The target is a nuclear transport factor 2 family protein from Microbacterium.

Target sequence: MRVVVESLLAEQAALLRRGEVRALAARYSADAQIVHSGGVAAGRDEIEAVFAAQFAEGVVLESLNEVGRGDDCVNYRAVLTVGGARIAVAGTFVLRDGEIWRHTTIVTTDS

Starting minibinder: SLEKKRALIASLDEQIEISRQKIERYKEEAKDSDDKAEYEKAISAYEDLIEINEEFKETVEAEL

Predicted starting complex, target first:
Amino acid sequence: MRVVVESLLAEQAALLRRGEVRALAARYSADAQIVHSGGVAAGRDEIEAVFAAQFAEGVVLESLNEVGRGDDCVNYRAVLTVGGARIAVAGTFVLRDGEIWRHTTIVTTDS
Amino acid sequence: SLEKKRALIASLDEQIEISRQKIERYKEEAKDSDDKAEYEKAISAYEDLIEINEEFKETVEAEL
């Protein structure tokens, strides 16, 4: 399934809200990385585990908004809730060959 | 752990370097383009990406 900057965030949000962890991981390349506060998830199996853990913890996506885009990257801001607490995050997606290749996410400020 | 923090820094450094190379490429391509605004938009997106990754790296380094 080809990932493109125009629909990346909308498709990501839909899958996150449905808890489609295998489908989320399939959007990433075999050598992709997510860099997050818990460490580096490298490859589709570790990335699937990151999303599975988020779903199991009850993480809810409140909003996901684009703040910038290039021809192969998208920068975003999101608000999540975990156990009633709101968490603001910033993140980046870099695409390669129609797949997510590099993804960084960081907690920024409380909402 | 120190190993996890070092792996995070290495991955962030890689992303920053990739992004710097993209910016240099876009600047070169923009020299002869009639669509400089599109290149400036892409450059700004990668500059913001670098800033996010650098901020994360600084946070991790402070914990070492």
């Amino acid at each position: 399934m080809r990932v493109v900057v125009e629909s990346l965030l909308a498709e990501q949000a839909a899958l996150l809200r449905r808890g489609e962890v295998r489908a989320l991981a399939a959007r990433y390349s075999a050598d992709a990385q997510i860099v997050h506060s818990g460490g580096v998830a490298a490859g589709r199996d570790e990335i699937e585990a990151v999303f599975a853990a988020q779903f199991a913890e009850g993480v809810v996506l409140e909003s996901l908004n684009e703040v910038g885009r290039g021809d192969d990257c998208v920068n975003y801001r999101a608000v999540l809730t975990v156990g009633g607490a709101r968490i603001a995050v910033a993140g980046t997606f870099v695409l390669r060959d129609g797949e997510i290749w590099r993804h960084t996410t960081i907690v920024t400020t409380d909402s | 752990s120190l190993e996890k923090k070092r792996a995070l820094i290495a991955s962030l450094d890689e992303q920053i370097e990739i992004s710097r190379q993209k910016i240099e490429r876009y600047k070169e391509e923009a020299k002869d383009s009639d669509d400089k605004a599109e290149y400036e938009k892409a450059i700004s997106a990668y500059e913001d990406l670098i800033e996010i990754n650098e901020e994360f790296k600084e946070t991790v380094e402070a914990e070492l």

All structures and binding outcomes here are computed, and none has been measured.

## Design 1: K4L + Y46D

The binder's Lys4 hydrogen-bonds to the backbone of target Gly38, and its Tyr46 to target Asp72 while resting against Cys73. With only K4L + Y46D changed, would predicted binding stay the same?

Result: No, it would fall sharply. No reliable pose emerges. Asp46 may be repelled by Asp72, though either substitution could be responsible.

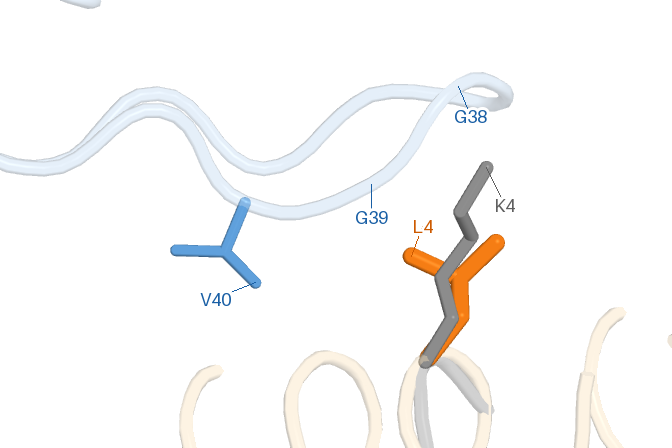
K4L laid onto the earlier pose near Gly38, Gly39 and Val40, with the old side chain gray, the new one orange and target residues blue. Only one of the repeated predictions is pictured each time, with dashes for its possible hydrogen bonds; a bond that most other predictions lack is treated as absent in the text.

## Design 2: S11Y

Binder Ser11 hydrogen-bonds to target Gln33. Would S11Y bind less well than the working design, still the starting sequence?

Result: Yes, less well in the prediction. The binder cannot be placed with confidence, perhaps because tyrosine needs more room than this site offers.

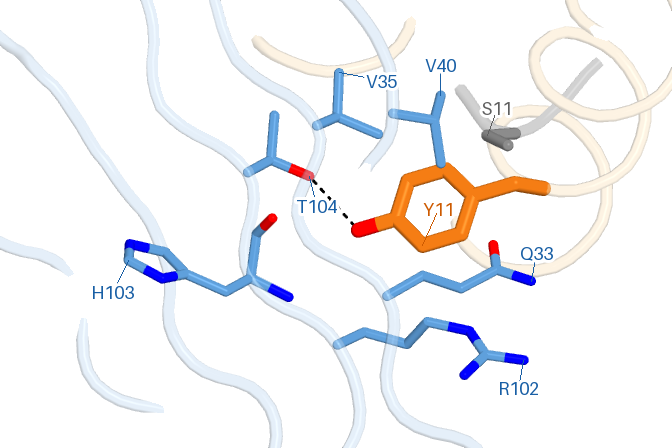
S11Y with target Gln33, Val35, Val40 and Arg102.

## Design 3: E14W

Binder Glu14 forms a salt bridge with target Arg102. Is E14W an improvement?

Result: No, it is a large predicted step backward. The pose becomes uncertain. Tryptophan cannot form the salt bridge, and its bulk may be the greater problem.

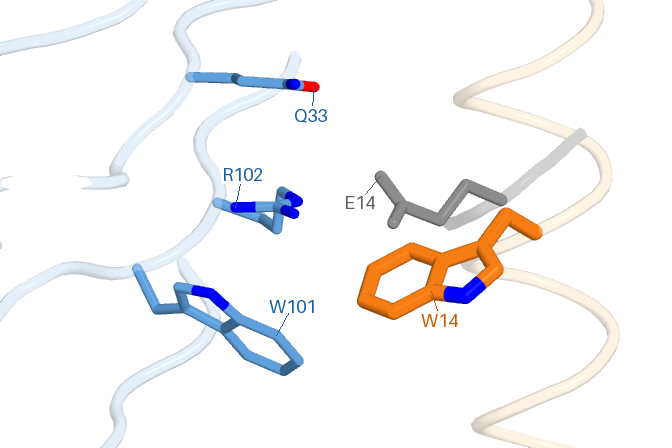
E14W with target Gln33, Trp101 and Arg102.

## Design 4: E55Q

Binder Glu55 only grazes target Ile106. Were the binder to carry E55Q, how would it fare?

Result: Likely far better, and this becomes the working design. Gln55 grazes Ile106 too, so contacts do not explain the gain. Removing a negative charge may ease repulsion between two acidic proteins.

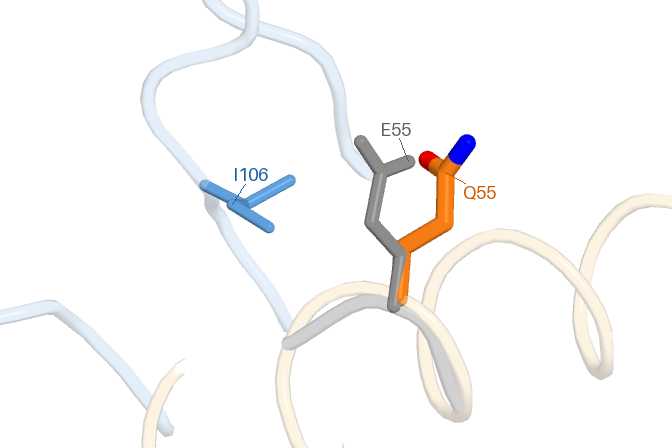
E55Q beside target Ile106.

## Design 5: K4T + E14D

Binder Lys4 now just brushes target Gly38, while Glu14 pairs with Arg102. Would K4T + E14D leave binding unchanged?

Result: Yes, predicted binding is about the same, and the working design stands. The pose shifts: Thr4 meets target Ser37, Asp14 has no steady partner, and binder Ser11 trades Gln33 for Thr104. The salt bridge appears dispensable.

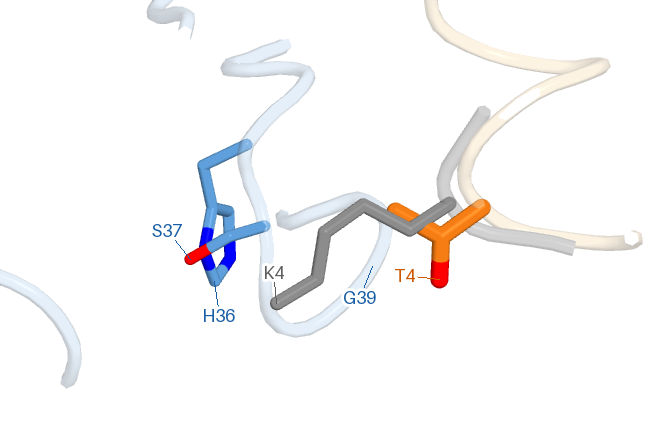
K4T near target His36, Ser37 and Gly39, with the old binder laid onto the new pose.

## Design 6: L12V + I18V

Binder Leu12 lies against target Val35, and Ile18 against Trp101. Would L12V + I18V weaken binding?

Result: Yes, greatly, by prediction. Neither valine holds a steady contact. The shorter side chains probably fail to reach their hydrophobic partners, though their separate costs are unknown.

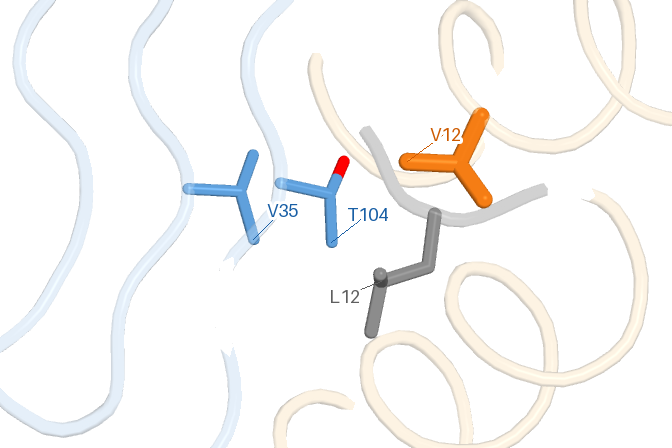
L12V with target Val35 and Thr104.

## Design 7: L12Y

Binder Leu12 covers target Val35. Does L12Y improve on the working design?

Result: No, it is a major computed setback. No dependable pose is found. Together with the valine variant, this suggests a space that suits leucine's size.

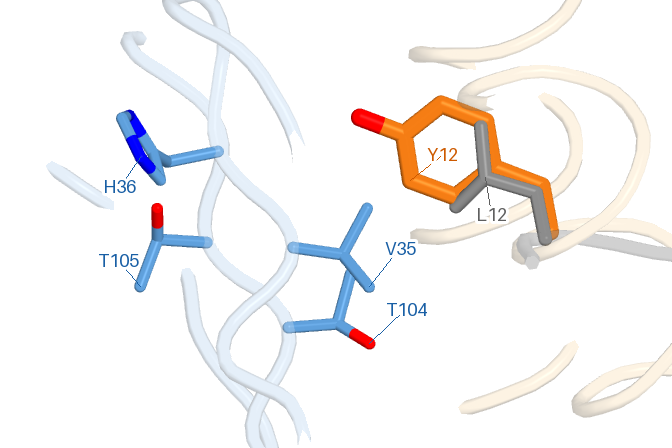
L12Y with target Val35, His36, Thr104 and Thr105.

## Design 8: A7S + A42I

Binder Ala7 lightly touches target Val40, as Ala42 does Gly70 and Asp71. How would A7S + A42I fare?

Result: Likely far worse. Ser7 remains peripheral, while Ile42 presses against Gly70. Isoleucine might crowd that loop, but the contacts show no clear cause.

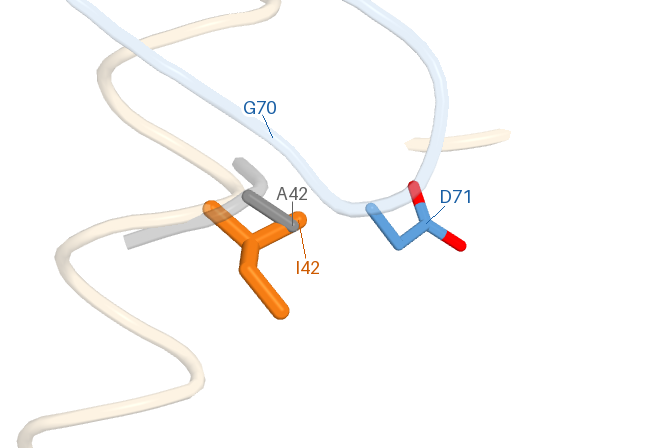
A42I beside target Gly70 and Asp71.

## Design 9: A7R + N53Q

Binder Ala7 skims target Val40, and Asn53 hydrogen-bonds to Thr104. If A7R + N53Q were the only difference, would binding hold level?

Result: No, it is predicted to increase, and both substitutions are kept. Arg7 still only skims Val40, and Gln53 preserves the hydrogen bond. Binder Phe56 gains target Ser37, but several contacts vanish, including the Glu14 salt bridge, leaving the gain unexplained.

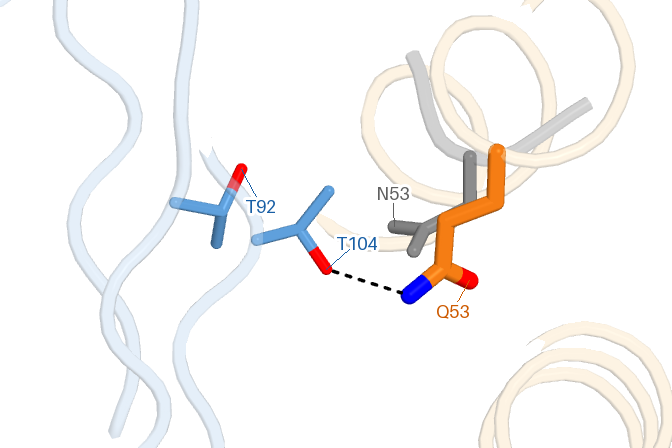
N53Q with target Thr92 and Thr104.

## Design 10: Q15F

Binder Gln15 rests against target Arg102. Would Q15F bind less well?

Result: Yes, much less well in the model. Phe15 adds contact with target Val94, but binder Ser11 loses its hydrogen bond to Gln33. A rigid, nonpolar ring may suit these partly polar surroundings poorly.

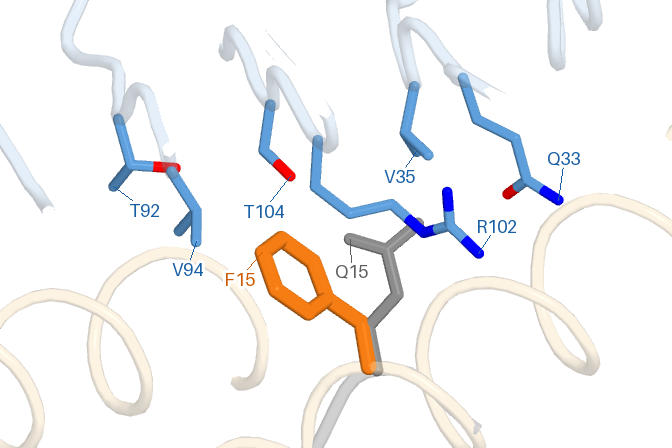
Q15F with target Gln33, Val94, Arg102 and Thr104.

## Design 11: L8I + L49Q

Binder Leu8 contacts target Val35, Gly39 and Val40, while Leu49 contacts Thr92. Is L8I + L49Q an improvement?

Result: Yes, a predicted improvement, and both carry forward. Ile8 retains only Gly39. Gln49 keeps Thr92 and hydrogen-bonds to target Asn75 and the Phe93 backbone, and the Glu14 salt bridge returns. Satisfying those polar groups plausibly helps, although neither substitution is tested alone.

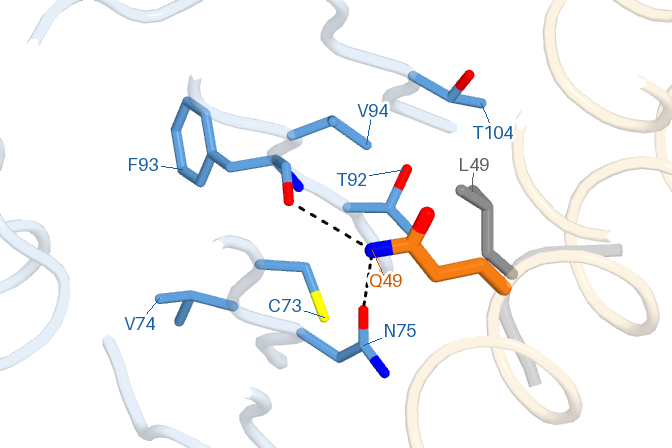
L49Q with target Asn75, Thr92 and Phe93.

## Design 12: K4L + A42V

Binder Lys4 lies along target Gly38 and Gly39, and Ala42 sits at the fringe of Arg69 and Gly70. How would K4L + A42V compare?

Result: Likely on par, so neither is adopted. Leu4 keeps both glycine contacts, and Val42 settles against Gly70. Leucine's acceptance here points toward Y46D as the trouble in design 1.

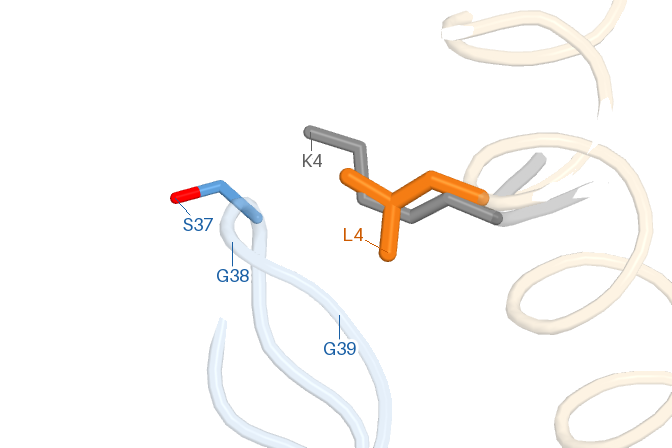
K4L with target Ser37, Gly38 and Gly39.

## Design 13: S11V + A45R

Binder Ser11 bonds to target Gln33 and touches Val40. Binder Ala45 meets target Arg69, and its backbone hydrogen-bonds to Asn75. Would binding be the same with S11V + A45R?

Result: No, computed binding drops steeply. Val11 gives up Gln33 and gains Val35, while Arg45 adds Gly68. Crowding at position 11 or repulsion between Arg45 and target Arg69 could be responsible.

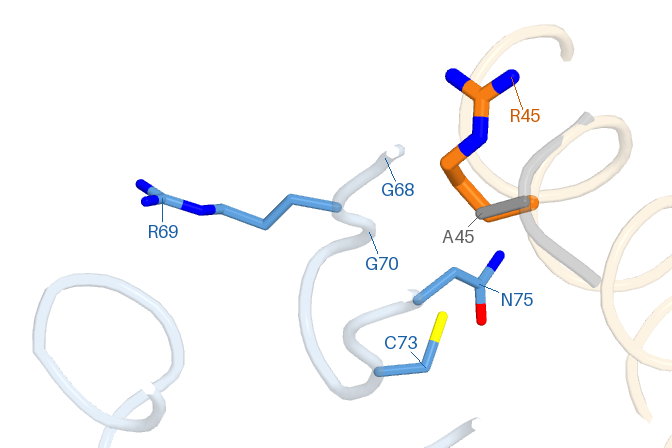
A45R with target Gly68, Arg69 and Asn75.

## Design 14: K4T + S11A + I18Y + Q53N

Binder Lys4 contacts target Gly38 and Gly39, Ser11 contacts Gln33 and Val40, Ile18 meets Trp101, and Gln53 now touches Thr104 without a hydrogen bond. Would K4T + S11A + I18Y + Q53N bind less well?

Result: No, it is predicted to bind better and becomes the working design. Tyr18 spans target Val94 and Trp101, and Asn53 restores the bond to Thr104. Thr4 loosens from the glycines, and Ala11 keeps only Val40. Broader hydrophobic coverage and the recovered bond may both contribute, but credit cannot be divided.

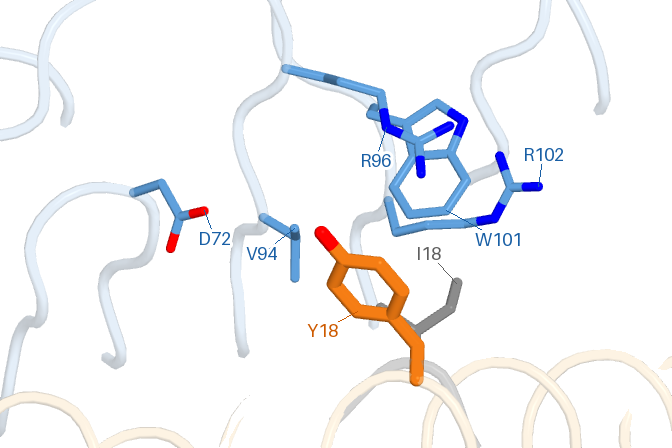
I18Y with target Val94, Trp101 and Arg102.

## Design 15: Q49N + N53W

Binder Gln49 bonds to target Asn75 and the Phe93 backbone, and Asn53 to Thr104. Is Q49N + N53W a step forward?

Result: No, it is a long step back in the prediction. Asn49 keeps Asn75 but misses Phe93. Trp53 lies against Thr92 and Thr104 without hydrogen bonding, and binder Gln15 also loses its bond to Thr104. The weakened polar network is a likely cause.

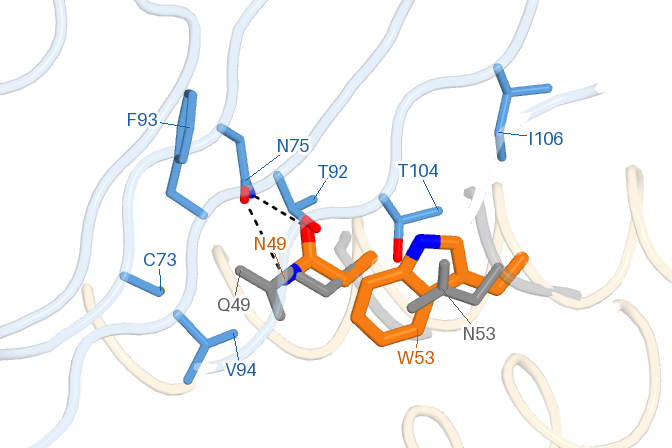
Q49N + N53W with target Asn75, Thr92, Phe93 and Thr104.

## Design 16: Y46N + F56D

Binder Tyr46 engages target Asp72 and Cys73, while Phe56 covers Val35, His36, Ser37, Thr104 and Ile106. How would a binder with Y46N + F56D fare?

Result: Likely worse, so neither is kept. Asn46 scarcely reaches Cys73, and Asp56 retains only Ile106. Small polar side chains probably cannot replace the surface these rings cover.

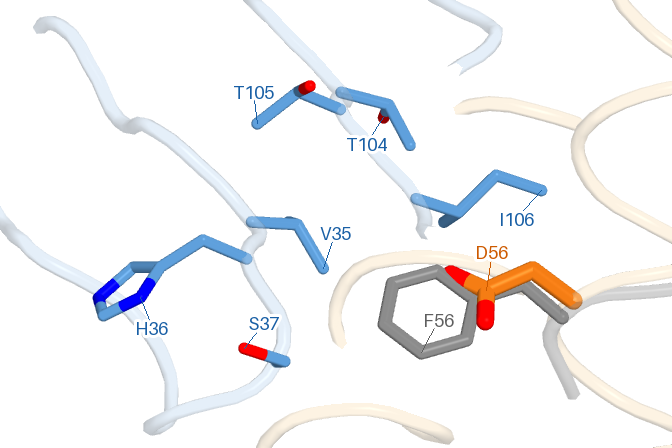
F56D with target Val35, His36, Ser37, Thr104 and Ile106.

## What the target wants

Design 14 is the best overall, with a confidently modelled interface and far better predicted binding than the start. It carries K4T + A7R + L8I + S11A + I18Y + L49Q + E55Q.

Final sequence: SLETKRRIIAALDEQIEYSRQKIERYKEEAKDSDDKAEYEKAISAYEDQIEINEQFKETVEAEL

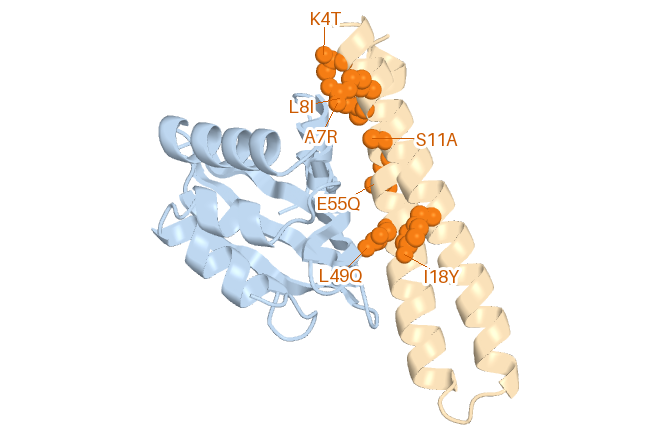
The final complex, with the target pale blue, the binder pale orange and side chains that differ from the start as orange spheres.

The predictions favor well-fitted hydrophobic side chains over the target's strands: binder Leu12 against Val35, Tyr18 across Val94 and Trp101, and Phe56 over the patch around Val35 and Ile106. They favor amides near the target's polar groups, with binder Gln15 and Asn53 bonding to Thr104, and Gln49 to Asn75 and the Phe93 backbone. Binder Lys22, Tyr26 and Tyr46 hold the acidic loop at Asp71 and Asp72.

Position 11 does best small, as serine or alanine, and neutral glutamine at 55 gives the clearest single predicted gain. Position 4 tolerates varied side chains, and the Glu14 salt bridge seems optional.

The predictions disfavor the aromatic residues tried at binder positions 11, 12, 14 and 15. On the weaker evidence of paired substitutions, they also argue against shortening Leu12, Ile18 or Gln49, placing isoleucine at 42, arginine at 45 or tryptophan at 53, and replacing the rings at 46 and 56 with small polar residues.